The starting design is an antibody Fv set against a bacterial B box-type domain-containing protein. Its heavy chain (HC) and light chain (LC) close around a glycine-rich target loop and reach onto the strands beside it.

Target: MITVTKGRSCEICGKNAAVVICNGCGKALCRECRVFDIWGSGCGHGLPVVFCRKCDADPQINFWKVPE

Starting design: VH: QVQLVESGGGVVRPGRSLRLSCAASGFTSISIWMNWVRQAPGKGLEWVAYIRTRYNTLYYRDSVKGRFTISRDDSKNTLYLQMNSLRTEDTAVYYCARSLLEDDEYDDEFTVRIVWGLGTTVTVSS VL: DIVMTQSPLSLSVTPGEPASISCRSSQSLLWSNGVNWLDWYLQKPGHSPQLLIYLASNRDSGVPDRFSGSGSGTEYTLKISRVEAEDVGVYYCMQGKQIPNTFGQGTKLEIK

Here is the predicted structure of the unmutated complex.
């Protein structure tokens, strides 16, 4: 589930306003530092998630990188 | 607003090839999955193949592996299905379908949307 | 493959009366995060499928509130509280948990 935020600076770059909260580490992310994914497979609706790049790359955090 | 239109269906003999296209039009959103799903006459829905766009990973149902190739051309916003060595059991209406992630820039809302095309008919008969 | 089994395969319903469609999966669709990877589609006559319910119980945008989904694990139900003429078509459950995604056989809904 994606959590929206306002009134905070991006905690990754420090340059832009944050728009979402990382589903992994909880840091506030701007549009340039966020990475979207949808958990689920194929032609299903799926569950939208958002990560910073570090959390997205960590398979223990974004464990749906490869569908079963 | 977003529409998917398939084309390239037809009537062919077993062993022949067809190439299906699925053109997207309307406001562009991020496509996360791009799919082909088919429906044989009087039968239910059967998933065929998909692309997971983040990793450009291709998946196929076993009965079409080695015969069908899913691909895309992002410059044309078009999904393809190359169907080789066609069999009578491949006879179906073929739909393309996409899972889109939409960002409402005013609300910063993020919603998933599933869009299906209109279908194109493939008939394989002797 | 996860086998999806619907019942009944056909329904004939008087307008204004309720309808209920069951879907059973050969494996649990419940994931460790509490999500049930089960969607419901309606295919109206002559049309492509349209999403009704996603992740077992969520209505898609624009779907009337007379449609509701429930269930978890291996058993799921779609309910229509008061059937209307535009509800005619074939209803499919579909699992989105693993490849290949698989559909139930379909339940044809008709008006009596």
């Amino acid at each position: 589930m994606i959590t929206v935020t306002k009134g905070r600076s991006c905690e990754i770059c420090g340059k832009n306003a944050a728009v979402v909260i990382c589903n992994g580490c909880g840091k506030a992310l701007c549009r340039e530092c966020r990475v979207f994914d949808i958990w689920g497979s194929g032609c299903g609706h799926g569950l939208p998630v958002v990560f910073c790049r570090k959390c997205d790359a960590d398979p223990q955090i974004n464990f749906w990188k490869v569908p079963e | 607003q977003v529409q998917l239109v398939e084309s390239g269906g037809g009537v062919v003999r077993p062993g022949r090839s067809l190439r299906l296209s699925c053109a997207a039009s309307g406001f562009t959103s991020i496509s996360i999955w791009m799919n082909w799903v088919r429906q044989a006459p009087g039968k239910g829905l059967e998933w065929v193949a998909y692309i997971r766009t983040r990793y450009n990973t291709l998946y196929y149902r076993d009965s079409v592996k080695g015969r069908f190739t899913i691909s895309r051309d992002d410059s044309k916003n078009t999904l393809y299905l190359q169907m080789n060595s066609l069999r009578t059991e491949d006879t179906a209406v073929y739909y393309c379908a996409r899972s889109l992630l939409e960002d409402d820039e005013y609300d910063d809302e993020f919603t998933v949307r599933i869009v299906w095309g209109l279908g194109t008919t493939v008939t394989v008969s002797s | 493959d996860i086998v999806m089994t619907q019942s009944p395969l056909s329904l004939s319903v008087t307008p204004g009366e309720p309808a209920s469609i069951s879907c059973r999966s050969s494996q649990s669709l419940l994931w460790s995060n509490g999500v049930n990877w089960l969607d419901w589609y309606l295919q109206k006559p002559g049309h492509s499928p349209q999403l009704l319910i996603y992740l077992a119980s969520n209505r898609d945008s624009g779907v009337p509130d007379r449609f509701s989904g429930s269930g978890s694990g291996t058993e799921y139900t779609l309910k229509i509280s008061r059937v209307e003429a535009e509800d005619v078509g074939v209803y499919y459950c579909m699992q989105g948990k693993q490849i290949p995604n698989t559909f139930g056989q379909g339940t044809k809904l008709e008006i009596k």

All structures and binding effects described here come from computation, and none has been measured. Numbering is sequential along each chain and follows no antibody scheme.

Target Cys43 reaches framework residues of both chains, while HC Arg52 and Arg54 pair with target Asp37. Each variant is made from, and compared with, the best design so far, called the incumbent.

What does HC Y55F, in CDR-H2, do? It is predicted to be neutral, so the starting design stays. The ring still rests on target Lys65 but no longer hydrogen-bonds to it, suggesting that the hydroxyl adds little.

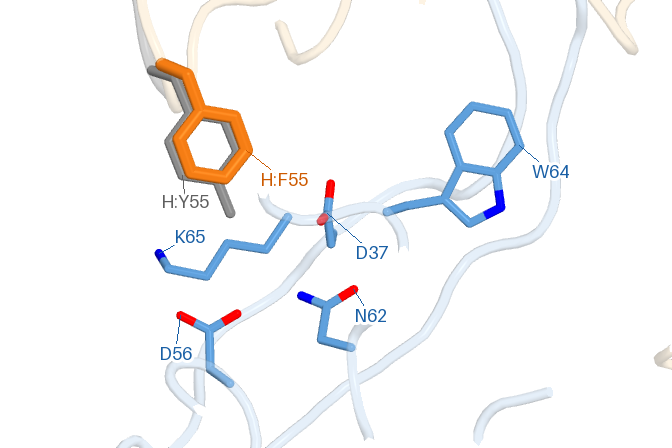
HC Y55F near target Asp37 and Lys65, with the old side chain gray, the new one orange and target residues blue. Dashes in these pictures mark polar contacts in a single prediction; a bond that most other predictions lack is treated as absent in the text.

How does HC I32Y, in CDR-H1, fare? This variant is predicted to bind better and becomes the incumbent. Isoleucine touches only target Ile38, whereas tyrosine lies along Phe36, Asp37 and Ile38. Broader coverage of this strand probably explains the gain, perhaps helped by a new hydrogen bond from HC Tyr55 to target Asp37.

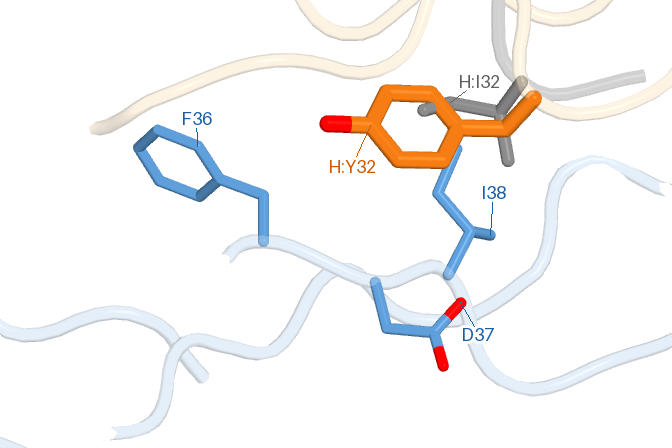
HC I32Y beside target Phe36, Asp37 and Ile38.

What if HC Y55R adds a charge to CDR-H2? The modelled interaction gets much weaker, and tyrosine stays. Tyrosine hydrogen-bonds to target Asp37 and leans on Lys65; arginine forms a salt bridge with Asp37 but brings its positive charge near Lys65. Repulsion plausibly outweighs the pairing, especially in a loop already carrying HC Arg52 and Arg54.

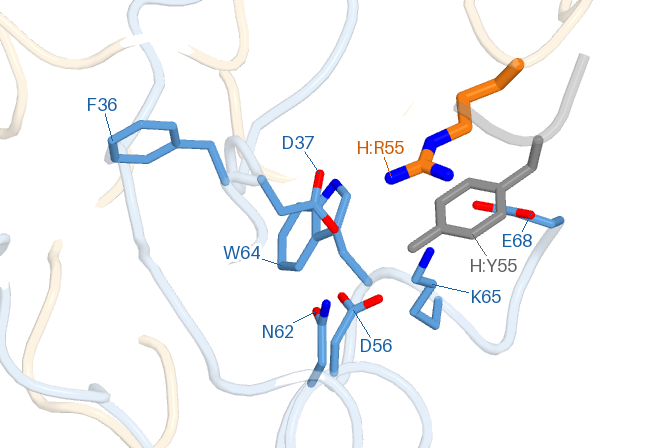
HC Y55R with target Asp37, Asp56 and Lys65.

Does LC W37S, in CDR-L1, change the prediction? Hardly, and the incumbent stands. Tryptophan touches target Trp39, Gly40, Gly46 and Leu47, while serine makes no lasting contact. LC Trp31 picks up target Trp39 and Gly40, which may compensate.

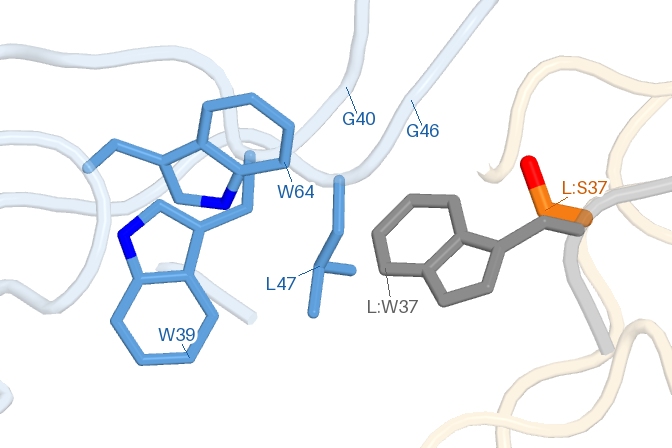
LC W37S with target Trp39, Gly40, Gly46 and Leu47.

What comes of exchanging basic residues with HC R54K? The mutation is predicted to be neutral and is not kept. Lysine preserves the salt bridges to target Asp37 and Asp56 and adds a hydrogen bond to the Phe36 backbone. Either positive side chain seems to suit this acidic patch.

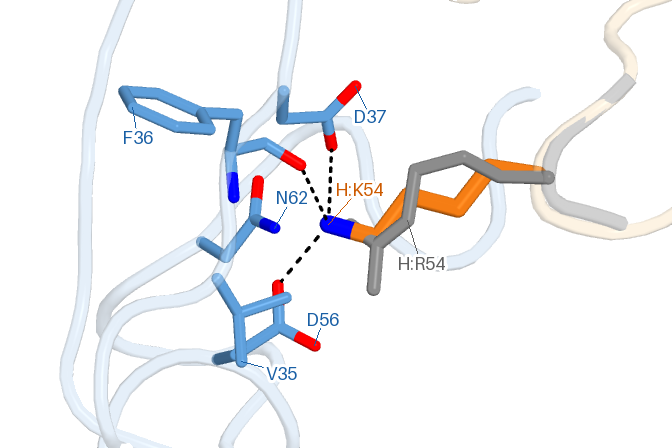
HC R54K near target Phe36, Asp37 and Asp56.

How does HC L100I, in CDR-H3, compare? It scores level with the incumbent, which remains. Neither isomer makes a stable contact with the target, so moving the branch has little to act on.

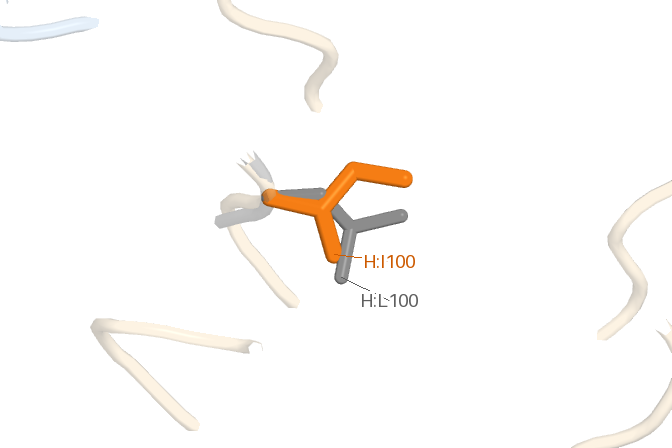
HC L100I, with no target residue close enough to draw.

What does HC Y55F do now that HC Tyr32 is present? Predicted binding is again about the same, and Tyr55 is retained. The hydrogen bond lost this time is to target Asp37, while packing against Lys65 survives. An uncharged ring appears sufficient here.

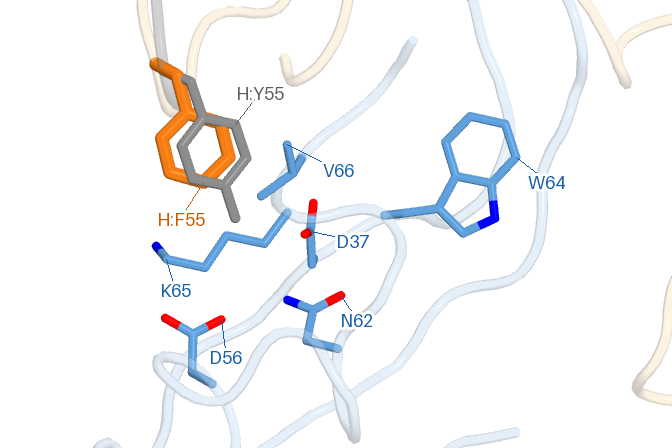
HC Y55F with target Asp37, Lys65 and Val66.

What happens when HC L100P puts proline into CDR-H3? The modelled interaction holds steady, and leucine stays. Proline, like leucine, has no persistent target partner, and the loop apparently accommodates its restricted backbone.

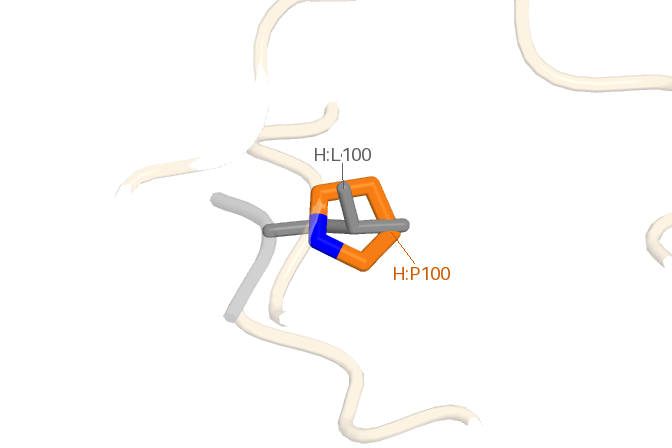
HC L100P, without any target residue near enough to show.

What is the effect of HC F110I + LC G96Q, one mutation in each CDR3? The pair is predicted to be beneficial, and both are carried forward. HC Ile110 keeps phenylalanine's contacts with target Ile2 and Phe36 but gives up Val4, Val20 and Arg34. LC Gln96 retains glycine's backbone bond to target Ser41, and also lies against Gly44 and hydrogen-bonds to the backbone of His45 and Gly46. An amide suits the accessible backbone of a glycine-rich loop, but neither mutation is tested alone, so the credit belongs to the pair.

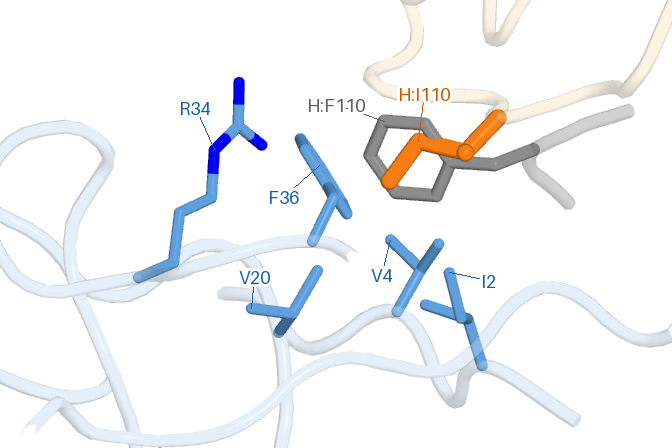
HC F110I among target Ile2, Val4, Val20, Arg34 and Phe36.

Does lengthening a CDR-L3 amide with LC N101Q matter? The variant scores about the same and is set aside. Asparagine bonds to the backbone of target Ser41 and Cys43, glutamine to that of Ser41 and Gly42. Nearby HC contacts are both gained and lost, which looks like an even trade.

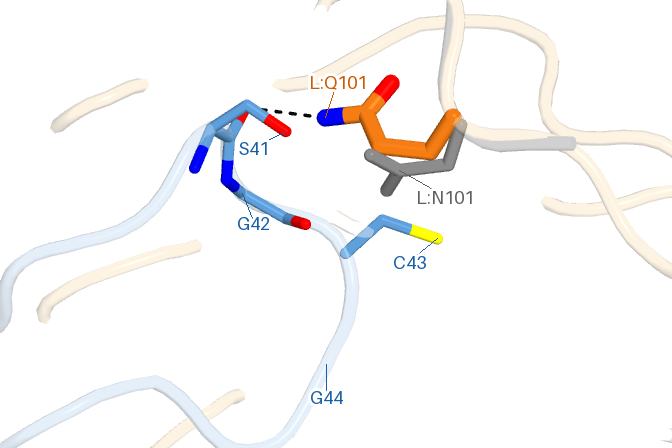
LC N101Q beside target Ser41, Gly42, Cys43 and Gly44.

Where does HC Y32R + Y50N land? It is predicted to bind worse, so both tyrosines remain. HC Arg32 touches target Ile38 and bonds to the Phe36 backbone, but lacks the ring's packing on Phe36 and Asp37. HC Asn50 only grazes target Gly42, where tyrosine covers Ser41 and Gly42 and bonds to the latter's backbone. Either loss could be responsible.

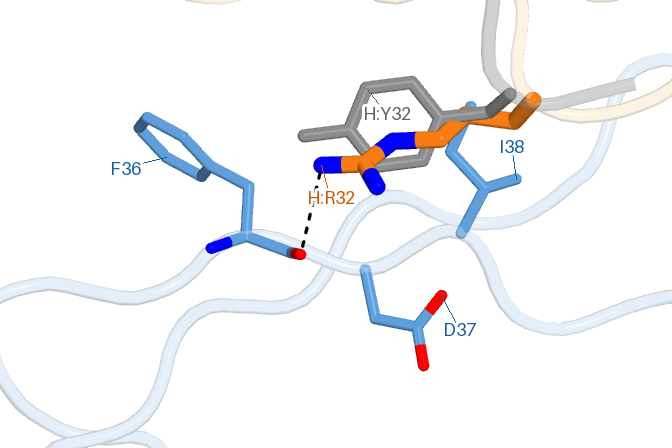
HC Y32R with target Phe36, Asp37 and Ile38.

And HC Y32T + R52W? Together they are predicted to be neutral, leaving the incumbent in place. HC Thr32 keeps only target Ile38 from tyrosine's contacts. HC Trp52 exchanges arginine's salt bridge to target Asp37 and bond to the Trp64 backbone for packing against Ile38, Trp64 and Lys65. The new packing may offset the losses, though the separate effects are unknown.

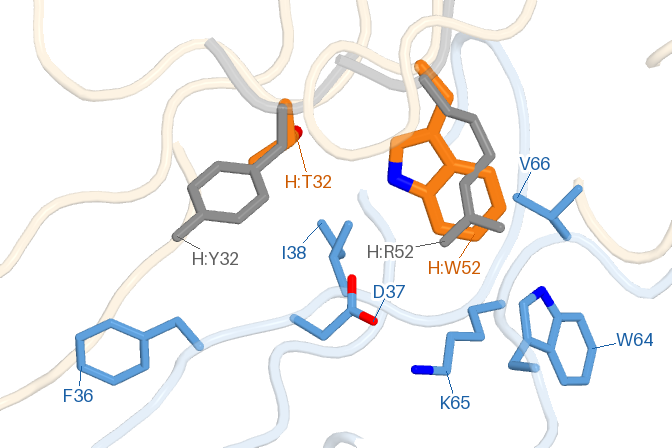
HC Y32T + R52W near target Phe36, Asp37, Ile38, Trp64 and Lys65.

What follows from LC W31F, in CDR-L1? Computed binding scarcely moves, and tryptophan is kept. Contact shifts from target Trp39 and Phe63 to Phe63 and Trp64, so this aromatic cluster seems to accept either ring.

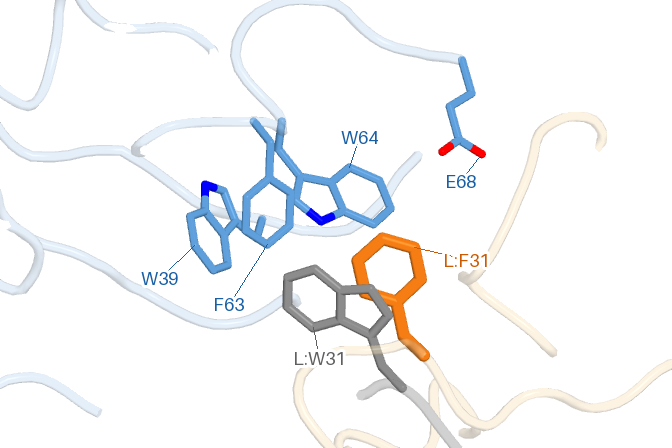
LC W31F beside target Trp39, Phe63 and Trp64.

How does the design respond to LC D39L, at the end of CDR-L1? It scores on a par with the incumbent and does not replace it. Aspartate's hydrogen bond to the target His45 backbone gives way to leucine packing against Gly44. New HC contacts with target Cys43 and Gly44 may help balance the exchange.

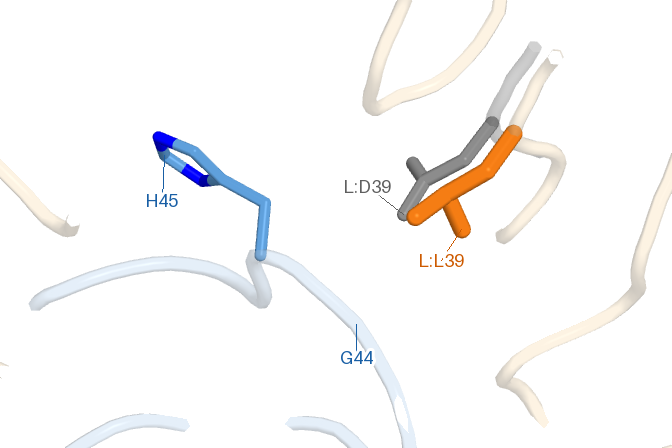
LC D39L next to target Gly44 and His45.

What about LC Y54R + K97S, in the framework and CDR-L3? The modelled interaction gets weaker, and both are dropped. LC Arg54 sits against target His45 just as tyrosine does. LC Lys97 merely brushes target Ser41 and Trp64, and serine brushes only Trp64. These small differences do not explain the decline.

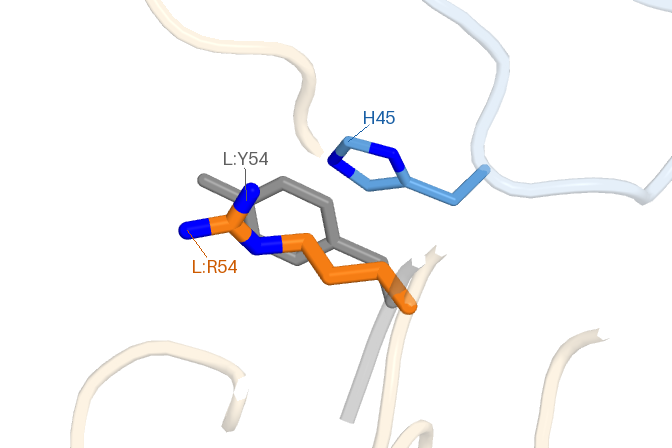
LC Y54R beside target His45.

What does a charge in CDR-L3, from LC I99D, bring? The variant is predicted to bind better and takes over as incumbent. Isoleucine simply rests against target Ser41, whereas aspartate hydrogen-bonds to it and forms a salt bridge with Lys65. An acid probably matches this hydroxyl and amine better than a hydrocarbon does.

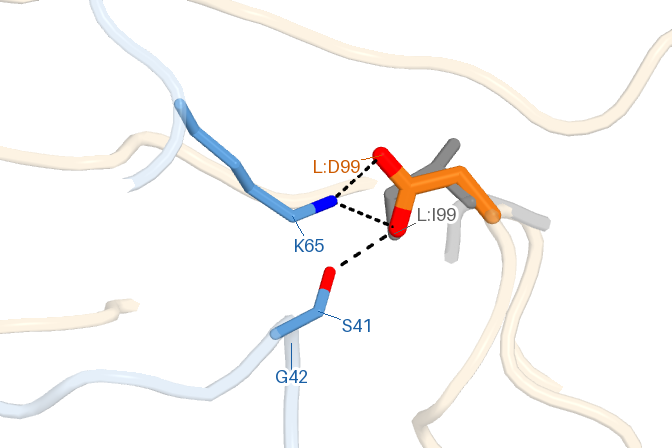
LC I99D with target Ser41, Gly42 and Lys65.

How does HC R52S, in CDR-H2, turn out? It is predicted to be deleterious, so arginine stays. Serine holds neither the salt bridge to target Asp37 nor the bond to the Trp64 backbone, and LC Asp99 loses its pairing with target Lys65. Unlike the tryptophan tried earlier, serine offers no packing in return, which may be why it falls short.

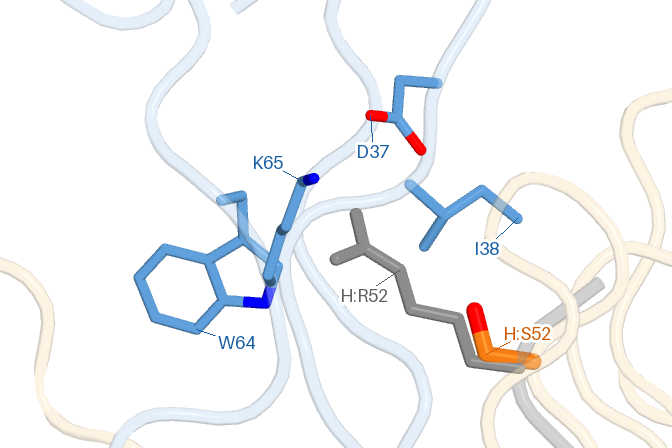
HC R52S near target Asp37, Trp64 and Lys65.

What results from HC W33S + LC N33Q, one mutation in each CDR1? The variant scores far below the incumbent and is discarded. HC Trp33 spans target Ile38, Gly40, Ser41 and Gly42 and bonds to the Ile38 backbone; serine manages only a bond to the Gly42 backbone. LC Gln33 loses asparagine's faint touch on target Leu47. The missing indole is the likelier cause, although no variant isolates it.

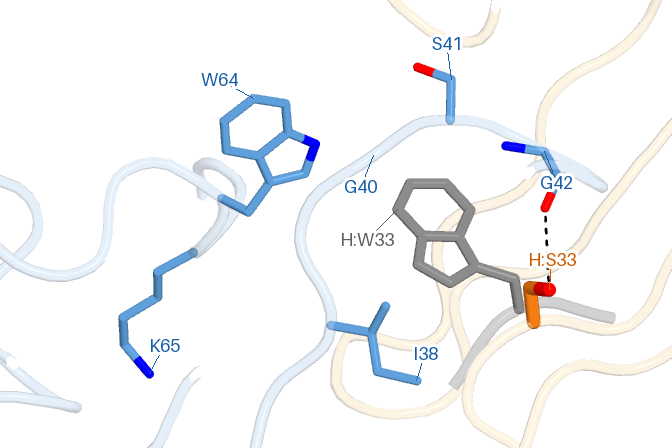
HC W33S with target Ile38, Gly40, Ser41 and Gly42.

The best design overall carries HC I32Y + F110I and LC G96Q + I99D. It is predicted to bind far better than the start, and its interface is modelled with confidence.

Final design: VH: QVQLVESGGGVVRPGRSLRLSCAASGFTSISYWMNWVRQAPGKGLEWVAYIRTRYNTLYYRDSVKGRFTISRDDSKNTLYLQMNSLRTEDTAVYYCARSLLEDDEYDDEITVRIVWGLGTTVTVSS VL: DIVMTQSPLSLSVTPGEPASISCRSSQSLLWSNGVNWLDWYLQKPGHSPQLLIYLASNRDSGVPDRFSGSGSGTEYTLKISRVEAEDVGVYYCMQQKQDPNTFGQGTKLEIK

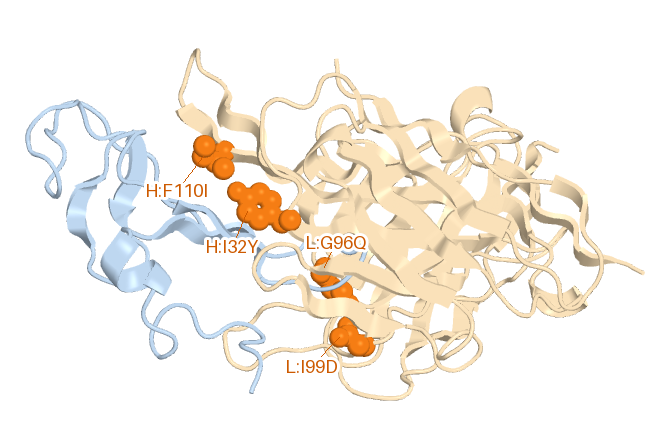
The final complex, with the target pale blue, the binder pale orange and side chains that differ from the start as orange spheres.

The predictions favor a binder that surrounds the target loop from Gly40 to Gly46 with hydrogen-bonding side chains, here HC Asn35 and LC Tyr41, Gln96 and Asn101, while HC Val37 and LC Met94 and Phe103 give target Cys43 a nonpolar seat. LC Gln96 is supported only together with HC Ile110. Along target Phe36 to Gly42, they favor broad aromatic rings at HC 32 and 33.

For the charged edge, the favored arrangement is arginine or lysine at HC 54 facing target Asp37 and Asp56, a far-reaching side chain such as arginine at HC 52, an uncharged ring at HC 55, and aspartate at LC 99 facing target Ser41 and Lys65. HC 100 and LC 31, 37, 39 and 101 tolerate the replacements tried. The predictions argue against arginine at HC 55, serine at HC 52, and the pairs HC Y32R + Y50N, LC Y54R + K97S and, especially, HC W33S + LC N33Q.